Designing a nanobody against a tryptophan repeat gene family protein

The target is a tryptophan repeat gene family protein from Psylliodes chrysocephalus, possibly a single domain of it: MSCQNVWNQISISPVITEEFIIFFQQEVNWDLICRYQKLSLDFMRTYLNRVNWSVVSKYQVLSEKFIDEFKENLDWEYICKYQKLSRDFMKNHKGYLHEDNVELYQYINDDFLAEIRN

The starting nanobody, numbered sequentially like the target rather than by an antibody scheme: QVQLQESGGGLVQAGGSLRLSCAASGRTSSLSAMGWFRQAPGKEREFVAAVRGSTGKTYYADSVKGRFTISRDNAKNTVFLQMNSLKPEDTAVYYCAGIDDEAGLVYPEAWAYWGKGTQVTVSS

Predicted complex (target, then binder):
């Protein structure tokens, strides 16, 4: 078993902590960390150059404040599909929205859709 | 009060095609969208496709994009689901549904009106 295969197994483990990830940050598989570990928002902010932002957009639970802070890094197709967005937040981010995923996955109505399409 | 009635289900070989129909009757002018859900045994009811009445825009689950086509006969309040390139995993009871106040098309709880369902079985 290669060293990387061991580190991949460790990276998906449910028992590792953020402190463990920090100590072994050169060894862990950051794509697997972003997919399988529950990461705090401050952790992701601190390691913004390590995290895979597309994977974060899909698998992590993000606040609207965090999404706004990192709006240029995040994958908006995944944000609109996998994150819960308020209508006010979506109104304020119209240029970022993935239209089909908003219509399929977010809690909206016809009045809201008419408003954001203009 | 809207009533929905599906037809066109049946048994088909993998790779084959079926066309489902759903006729809406009653206060059909209240519907903002019509669509299809499906439920395989032991699974939750899942979104398949929808058409929005006001714009005619169509929506599809990722698992059926490119294979299924939803259409609507505006004069008769009938929607159709053309299912091509069928696979065994498409086997399910297919339900027609109607929504008069939307809260995300993929969520069954947002849909107010439901047909009784029609069985589609795709054999290998």
């Amino acid at each position: 078993m290669s060293c990387q295969n061991v580190w991949n197994q460790i990276s998906i483990s449910p028992v590792i902590t953020e402190e463990f990830i920090i100590f072994f940050q050169q060894e862990v598989n950051w794509d697997l960390i972003c997919r399988y570990q529950k990461l705090s928002l401050d952790f992701m902010r601190t390691y913004l150059n390590r995290v895979n932002w597309s994977v974060v957009s899909k698998y992590q639970v993000l606040s609207e404040k965090f999404i706004d802070e990192f709006k240029e890094n995040l994958d908006w197709e995944y944000i609109c599909k996998y994150q819960k967005l308020s209508r006010d937040f979506m109104k304020n981010h119209k240029g970022y929205l993935h239209e089909d995923n908003v219509e399929l996955y977010q809690y909206i109505n016809d009045d809201f859709l008419a408003e954001i399409r203009n | 009060q809207v009533q929905l009635q599906e037809s066109g289900g049946g048994l088909v070989q993998a790779g084959g095609s079926l066309r489902l129909s759903c006729a809406a009757s009653g206060r059909t002018s209240s519907l903002s969208a019509m669509g299809w859900f499906r439920q395989a045994p032991g699974k939750e009811r899942e979104f398949v496709a929808a058409v929005r009445g006001s714009t005619g825009k169509t929506y599809y689950a990722d698992s059926v994009k490119g294979r299924f086509t939803i259409s609507r006969d505006n004069a008769k309040n009938t929607v159709f689901l053309q299912m091509n390139s069928l696979k065994p995993e498409d086997t399910a009871v297919y339900y027609c549904a109607g929504i008069d106040d939307e809260a995300g098309l993929v969520y069954p709880e947002a849909w107010a009106y439901w047909g009784k369902g029609t069985q589609v079985t795709v054999s290998s």

All structures and changes in binding described here are predictions, not measurements.

Design 1. V106L/E109T, in the binder's CDR3, is a far poorer predicted binder than the starting nanobody. Originally, V106 makes a backbone hydrogen bond with target L104 and rests against target L104 and Y105, while binder E109 only grazes target Y107. The mutant cannot be placed with confidence. Leucine may fit poorly where the more compact valine sits, but the two mutations are not separated.

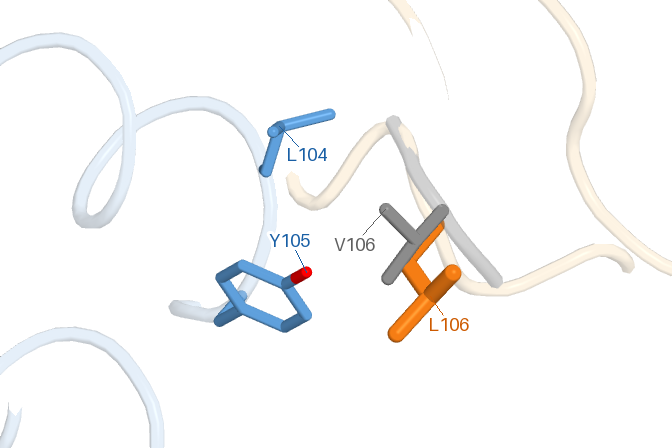
V106L beside target L104 and Y105, with the old side chain in gray, the new one in orange and target residues in blue. Only one of the repeated predictions is pictured each time, with dashes for its possible hydrogen bonds; the description keeps to bonds found in a majority of the models.

Design 2. With Y107L in CDR3, predicted binding is much weaker than at the start. The binder's tyrosine lies against target Y105 and Y107 and hydrogen-bonds to the backbone of Y105. Leucine has neither a flat ring nor a hydroxyl, and no reliable complex emerges, suggesting that hydrophobicity alone is not enough here.

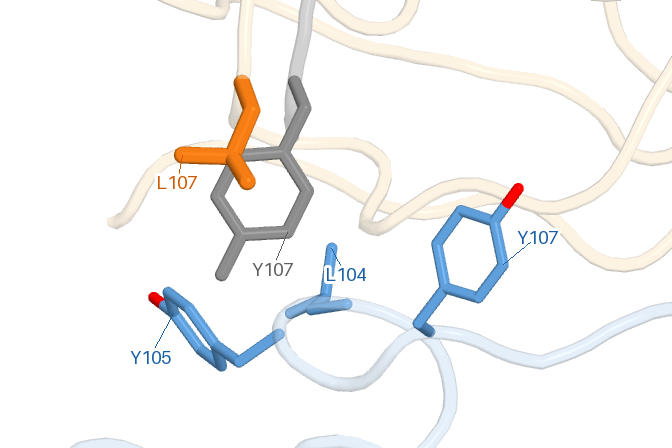
Y107L with target L104, Y105 and Y107.

Design 3. Y59H/A103G is computed to be favorable and becomes the running best. In CDR2, H59 keeps the tyrosine's hydrogen bond to target E103 and its packing on E103 and L104, and also contacts target D100. In CDR3, G103 gives up alanine's contact with target Y107 but retains the backbone hydrogen bond to target I108. Binder R52 gains a salt bridge to target E103, which binder L105 now also touches. The smaller residues may let the loops settle closer, though neither mutation can be credited alone.

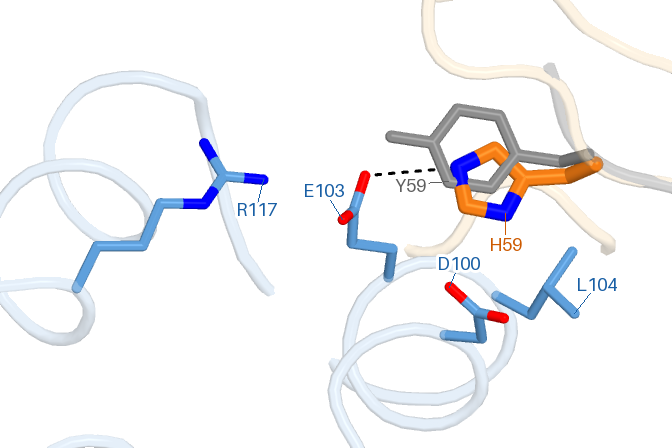
Y59H with target D100, E103, L104 and R117.

Design 4. R52Q/G103A is a much poorer predicted binder than the running best. R52, in CDR2, forms salt bridges with target E103 and D110 and leans on target L113, while binder G103 bonds to the backbone of target I108. The mutant has no dependable binding position. Since the starting nanobody accommodates alanine at 103, suspicion falls on the loss of arginine's charge, although this pair does not prove it.

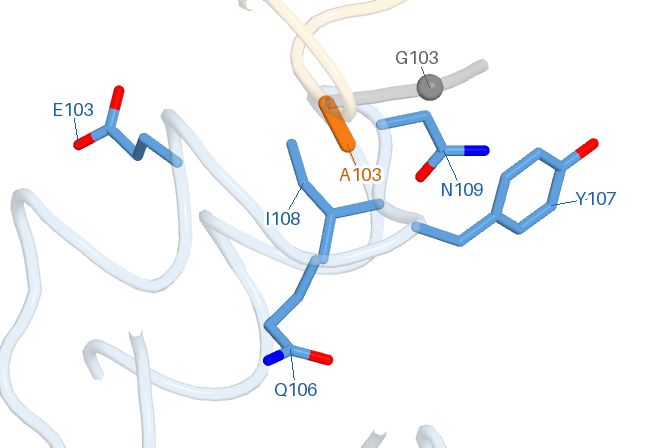
G103A, overlaid on the earlier design's pose, with target E103, Q106, Y107, I108 and N109.

Design 5. S32K/G104D is computed to be strongly unfavorable. S32, in CDR1, lightly brushes target D110, and G104, in CDR3, makes a backbone hydrogen bond with target Q106. The mutant's placement is too uncertain to give contacts. A lysine near D110 looks attractive, but any benefit could be masked by putting a charged side chain where two backbones meet.

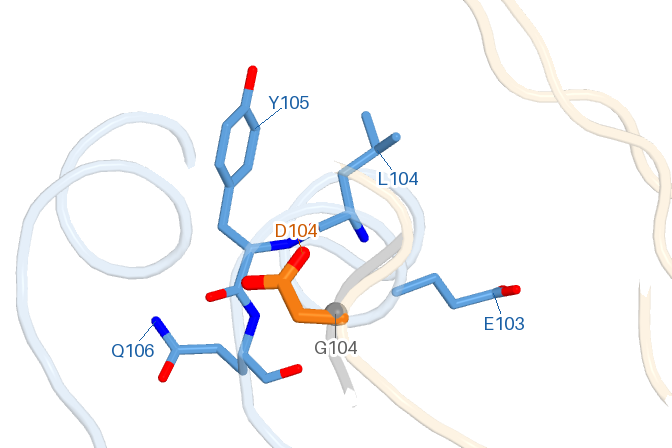
G104D, overlaid on the earlier design's pose, with target E103, L104, Y105 and Q106.

Design 6. Predicted binding is stronger with E102W, which joins the running best. This CDR3 glutamate forms a salt bridge with target R87 and touches target Y107 and N109. Tryptophan gives up the salt bridge but spreads across target R87, Y107, I108, N109 and F112, and binder D101 gains a hydrogen bond to N109. The broad ring probably repays the lost charge pair by covering more surface.

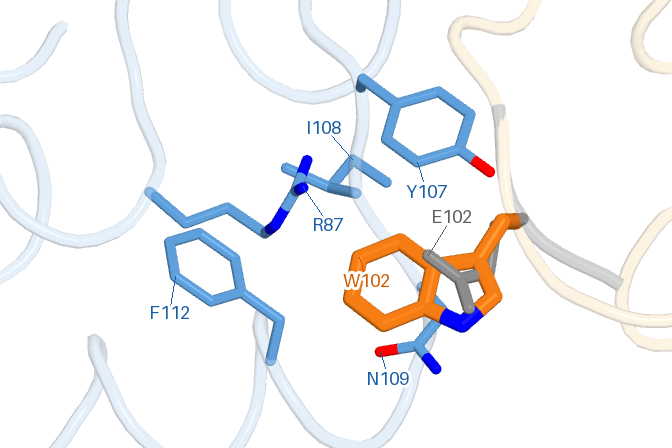
E102W with target R87, Y107, I108, N109 and F112.

Design 7. S54E/K57R, both in CDR2, leaves predicted binding essentially unchanged and is not carried forward. R57 keeps lysine's salt bridges to target E99, D100 and E103, adds packing on E99 and E103, and remains near the like-charged target R117. E54 places a negative charge near target D110, which serine only grazed. The mutations may each be neutral, or a gain may cancel a loss.

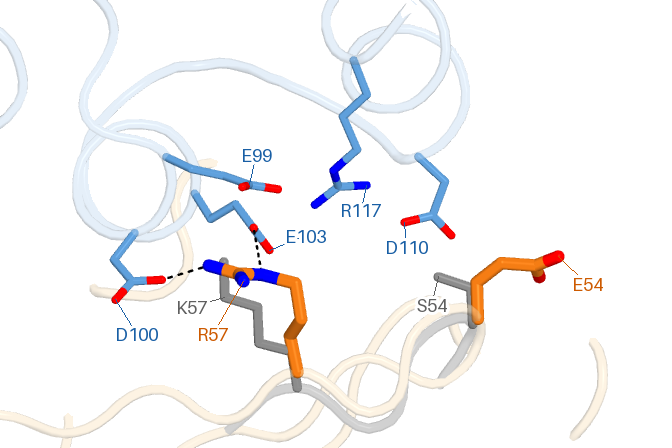
K57R and S54E with target E99, D100, E103, D110 and R117.

Design 8. R52E/G104M makes a far poorer predicted binder. Reversing the charge at binder position 52 replaces salt bridges to target E103 and D110 with likely repulsion from E103, although a bridge to target R117 forms. M104 lies against target Y105, Q106 and Y107 but lacks glycine's backbone bond to Q106. Hydrogen bonds also shift: binder H59 and D101 lose theirs to target E103 and N109, respectively, while binder S32 and D101 gain bonds to target D110. Either mutation could account for the decline.

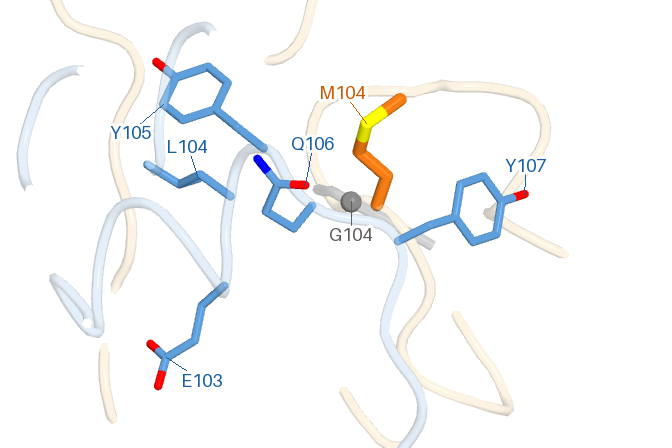
G104M with target E103, L104, Y105, Q106 and Y107.

Design 9. G104L is computed to be strongly unfavorable. Like methionine, leucine contacts target Y105, Q106 and Y107, and the backbone bond to Q106 disappears. Binder L105 and Y107 also lose their hydrogen bonds to the backbone of target E103 and Y105, respectively. This single mutation suggests that a side chain at 104 pries the paired backbones apart, at a cost that extra packing does not recover.

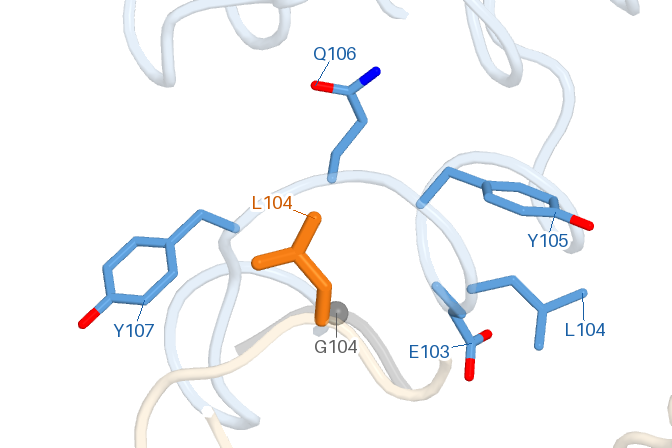
G104L with target E103, L104, Y105, Q106 and Y107.

Design 10. Predicted binding is weaker for S54R/G103V. Serine barely reaches target D110, and R54 finds no lasting partner despite its complementary charge. V103 keeps the backbone bond to target I108 and adds packing on target E103, I108, N109, D110 and L113. However, binder R52 loses contact with target L113, binder W102 with target R87, and binder D101 no longer bonds to target N109. Valine may crowd its neighbors, though its effect is not isolated.

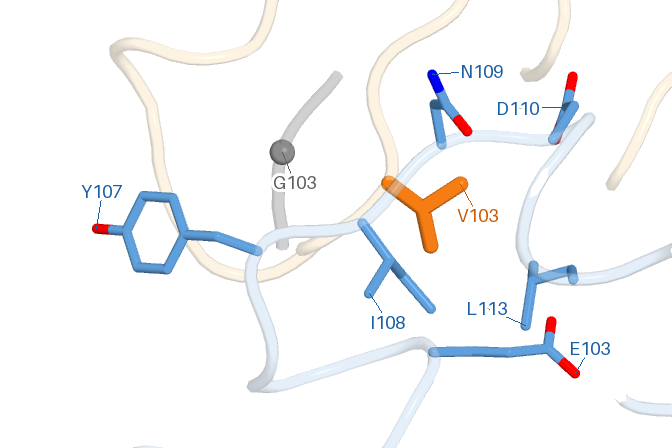
G103V with target E103, Y107, I108, N109, D110 and L113.

Design 11. Y107R is a poorer predicted binder than the running best. The binder's tyrosine packs against target Y105 and bonds to its backbone, whereas arginine only skims target Y105 and Q106. Together with the leucine result, this suggests that the site prefers a ring and a well-placed hydrogen bond donor in the same side chain.

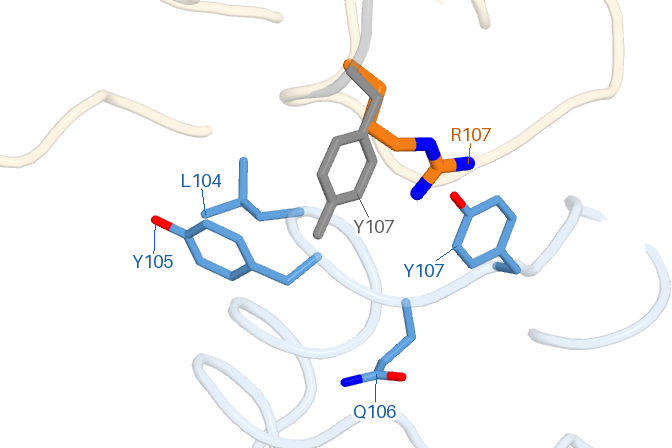
Y107R with target L104, Y105, Q106 and Y107.

Design 12. I99L, in CDR3, is a better predicted binder and becomes the running best. Neither side chain makes steady contact with the target, although binder S54 gains a hydrogen bond to target D110. Direct contacts do not explain the result; an indirect effect on loop shape is possible.

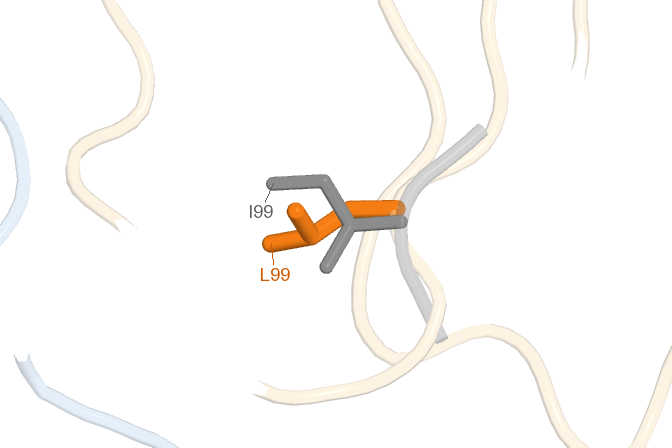
I99L, with no target residue close enough to be drawn.

Design 13. With R52Y/G104P, predicted binding is far weaker. Y52 touches target E103 but loses arginine's salt bridges to E103 and D110 and its contact with target L113. P104 rests on target Y105, Q106 and Y107 without the backbone bond to Q106; proline has no amide hydrogen to donate and restricts backbone shape. Binder Y107 also loses its bond to target Y105. Both mutations plausibly contribute.

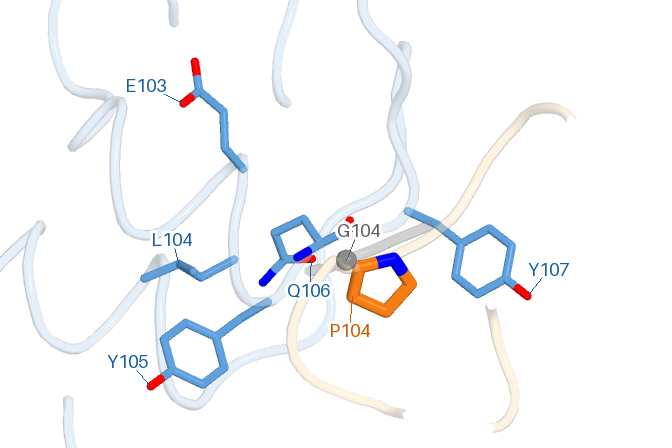
G104P with target E103, L104, Y105, Q106 and Y107.

Design 14. G103N is computed to be highly unfavorable. Asparagine contacts target Y107, but the backbone bond to target I108 is gone. In CDR2, K57 gains packing on target E103, while R52, S54 and H59 lose contacts with target L113, D110 and D100, respectively. As with valine, a larger residue here seems to disturb the surrounding fit.

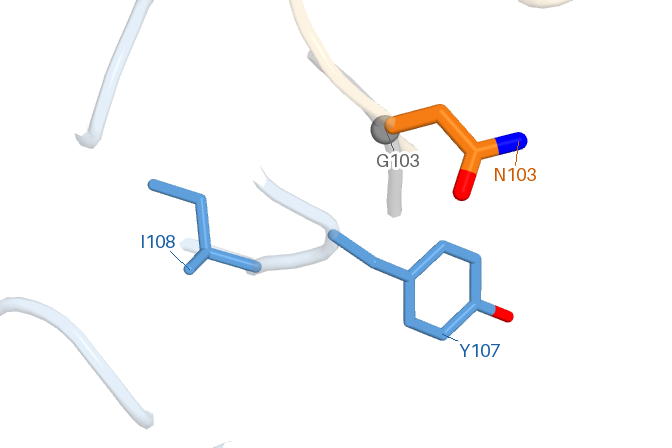
G103N with target Y107 and I108.

Design 15. L105T/V106R, in CDR3, is a much poorer predicted binder. T105 still touches target L104 and bonds to the backbone of target E103, but loses leucine's packing on E103 and its backbone bond to L104. R106 preserves valine's contacts with target L104 and Y105. Binder W102 picks up contact with target F112, but binder R52 loses its salt bridge to target E103, and binder Y107 its bond to target Y105. Polar residues may suit this hydrophobic patch poorly, though the cost cannot be assigned to either.

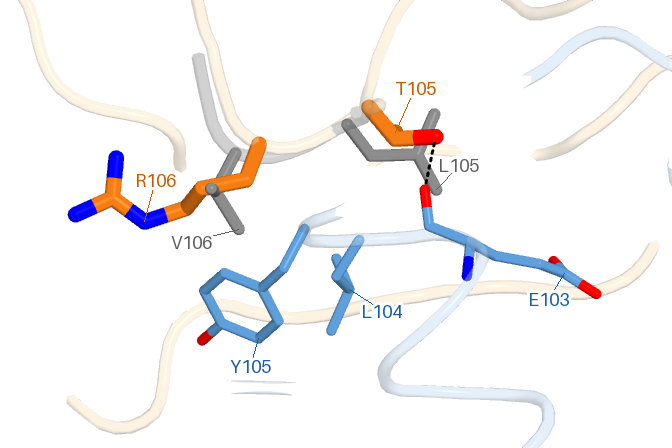
L105T and V106R with target E103, L104 and Y105.

The best design overall is design 12, which carries Y59H/I99L/E102W/A103G. It has a confidently modelled interface and is a far better predicted binder than the starting nanobody: QVQLQESGGGLVQAGGSLRLSCAASGRTSSLSAMGWFRQAPGKEREFVAAVRGSTGKTHYADSVKGRFTISRDNAKNTVFLQMNSLKPEDTAVYYCAGLDDWGGLVYPEAWAYWGKGTQVTVSS

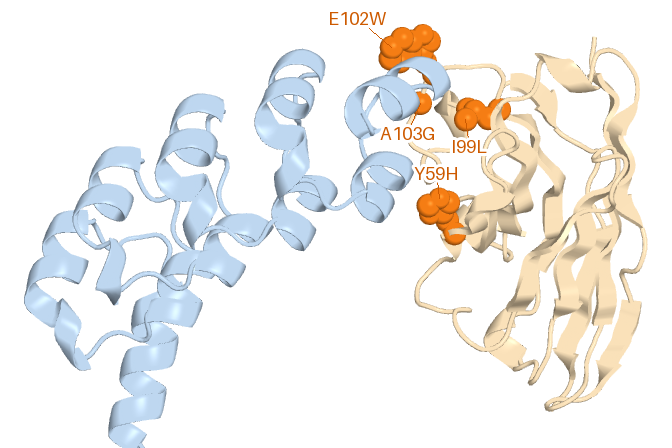
The whole final complex, with the target in pale blue, the binder in pale orange and side chains that differ from the start as orange spheres.

The predictions favor a CDR3 whose residues 103 to 107 hydrogen-bond along the target's backbone from E103 to I108. Glycine is preferred at binder position 104, and very little bulk at 103. Binder L105 and V106, with framework F47, provide hydrophobic cover for target L104. Tyrosine suits binder position 107 against target Y105, and tryptophan suits 102, beside target R87 and Y107 to N109. Leucine is favored over isoleucine at binder position 99, away from direct contact.

The target's acidic D100, E103 and D110 appear to want positive or hydrogen-bonding partners: arginine at binder position 52, lysine or perhaps arginine at 57, histidine at 59, and serines at 32 and 54. The predictions argue against enlarging either glycine or replacing binder Y107 and, less directly, against removing the positive charge at 52 or making 105 and 106 polar. Added side-chain contact is not favored when it costs the backbone pairing.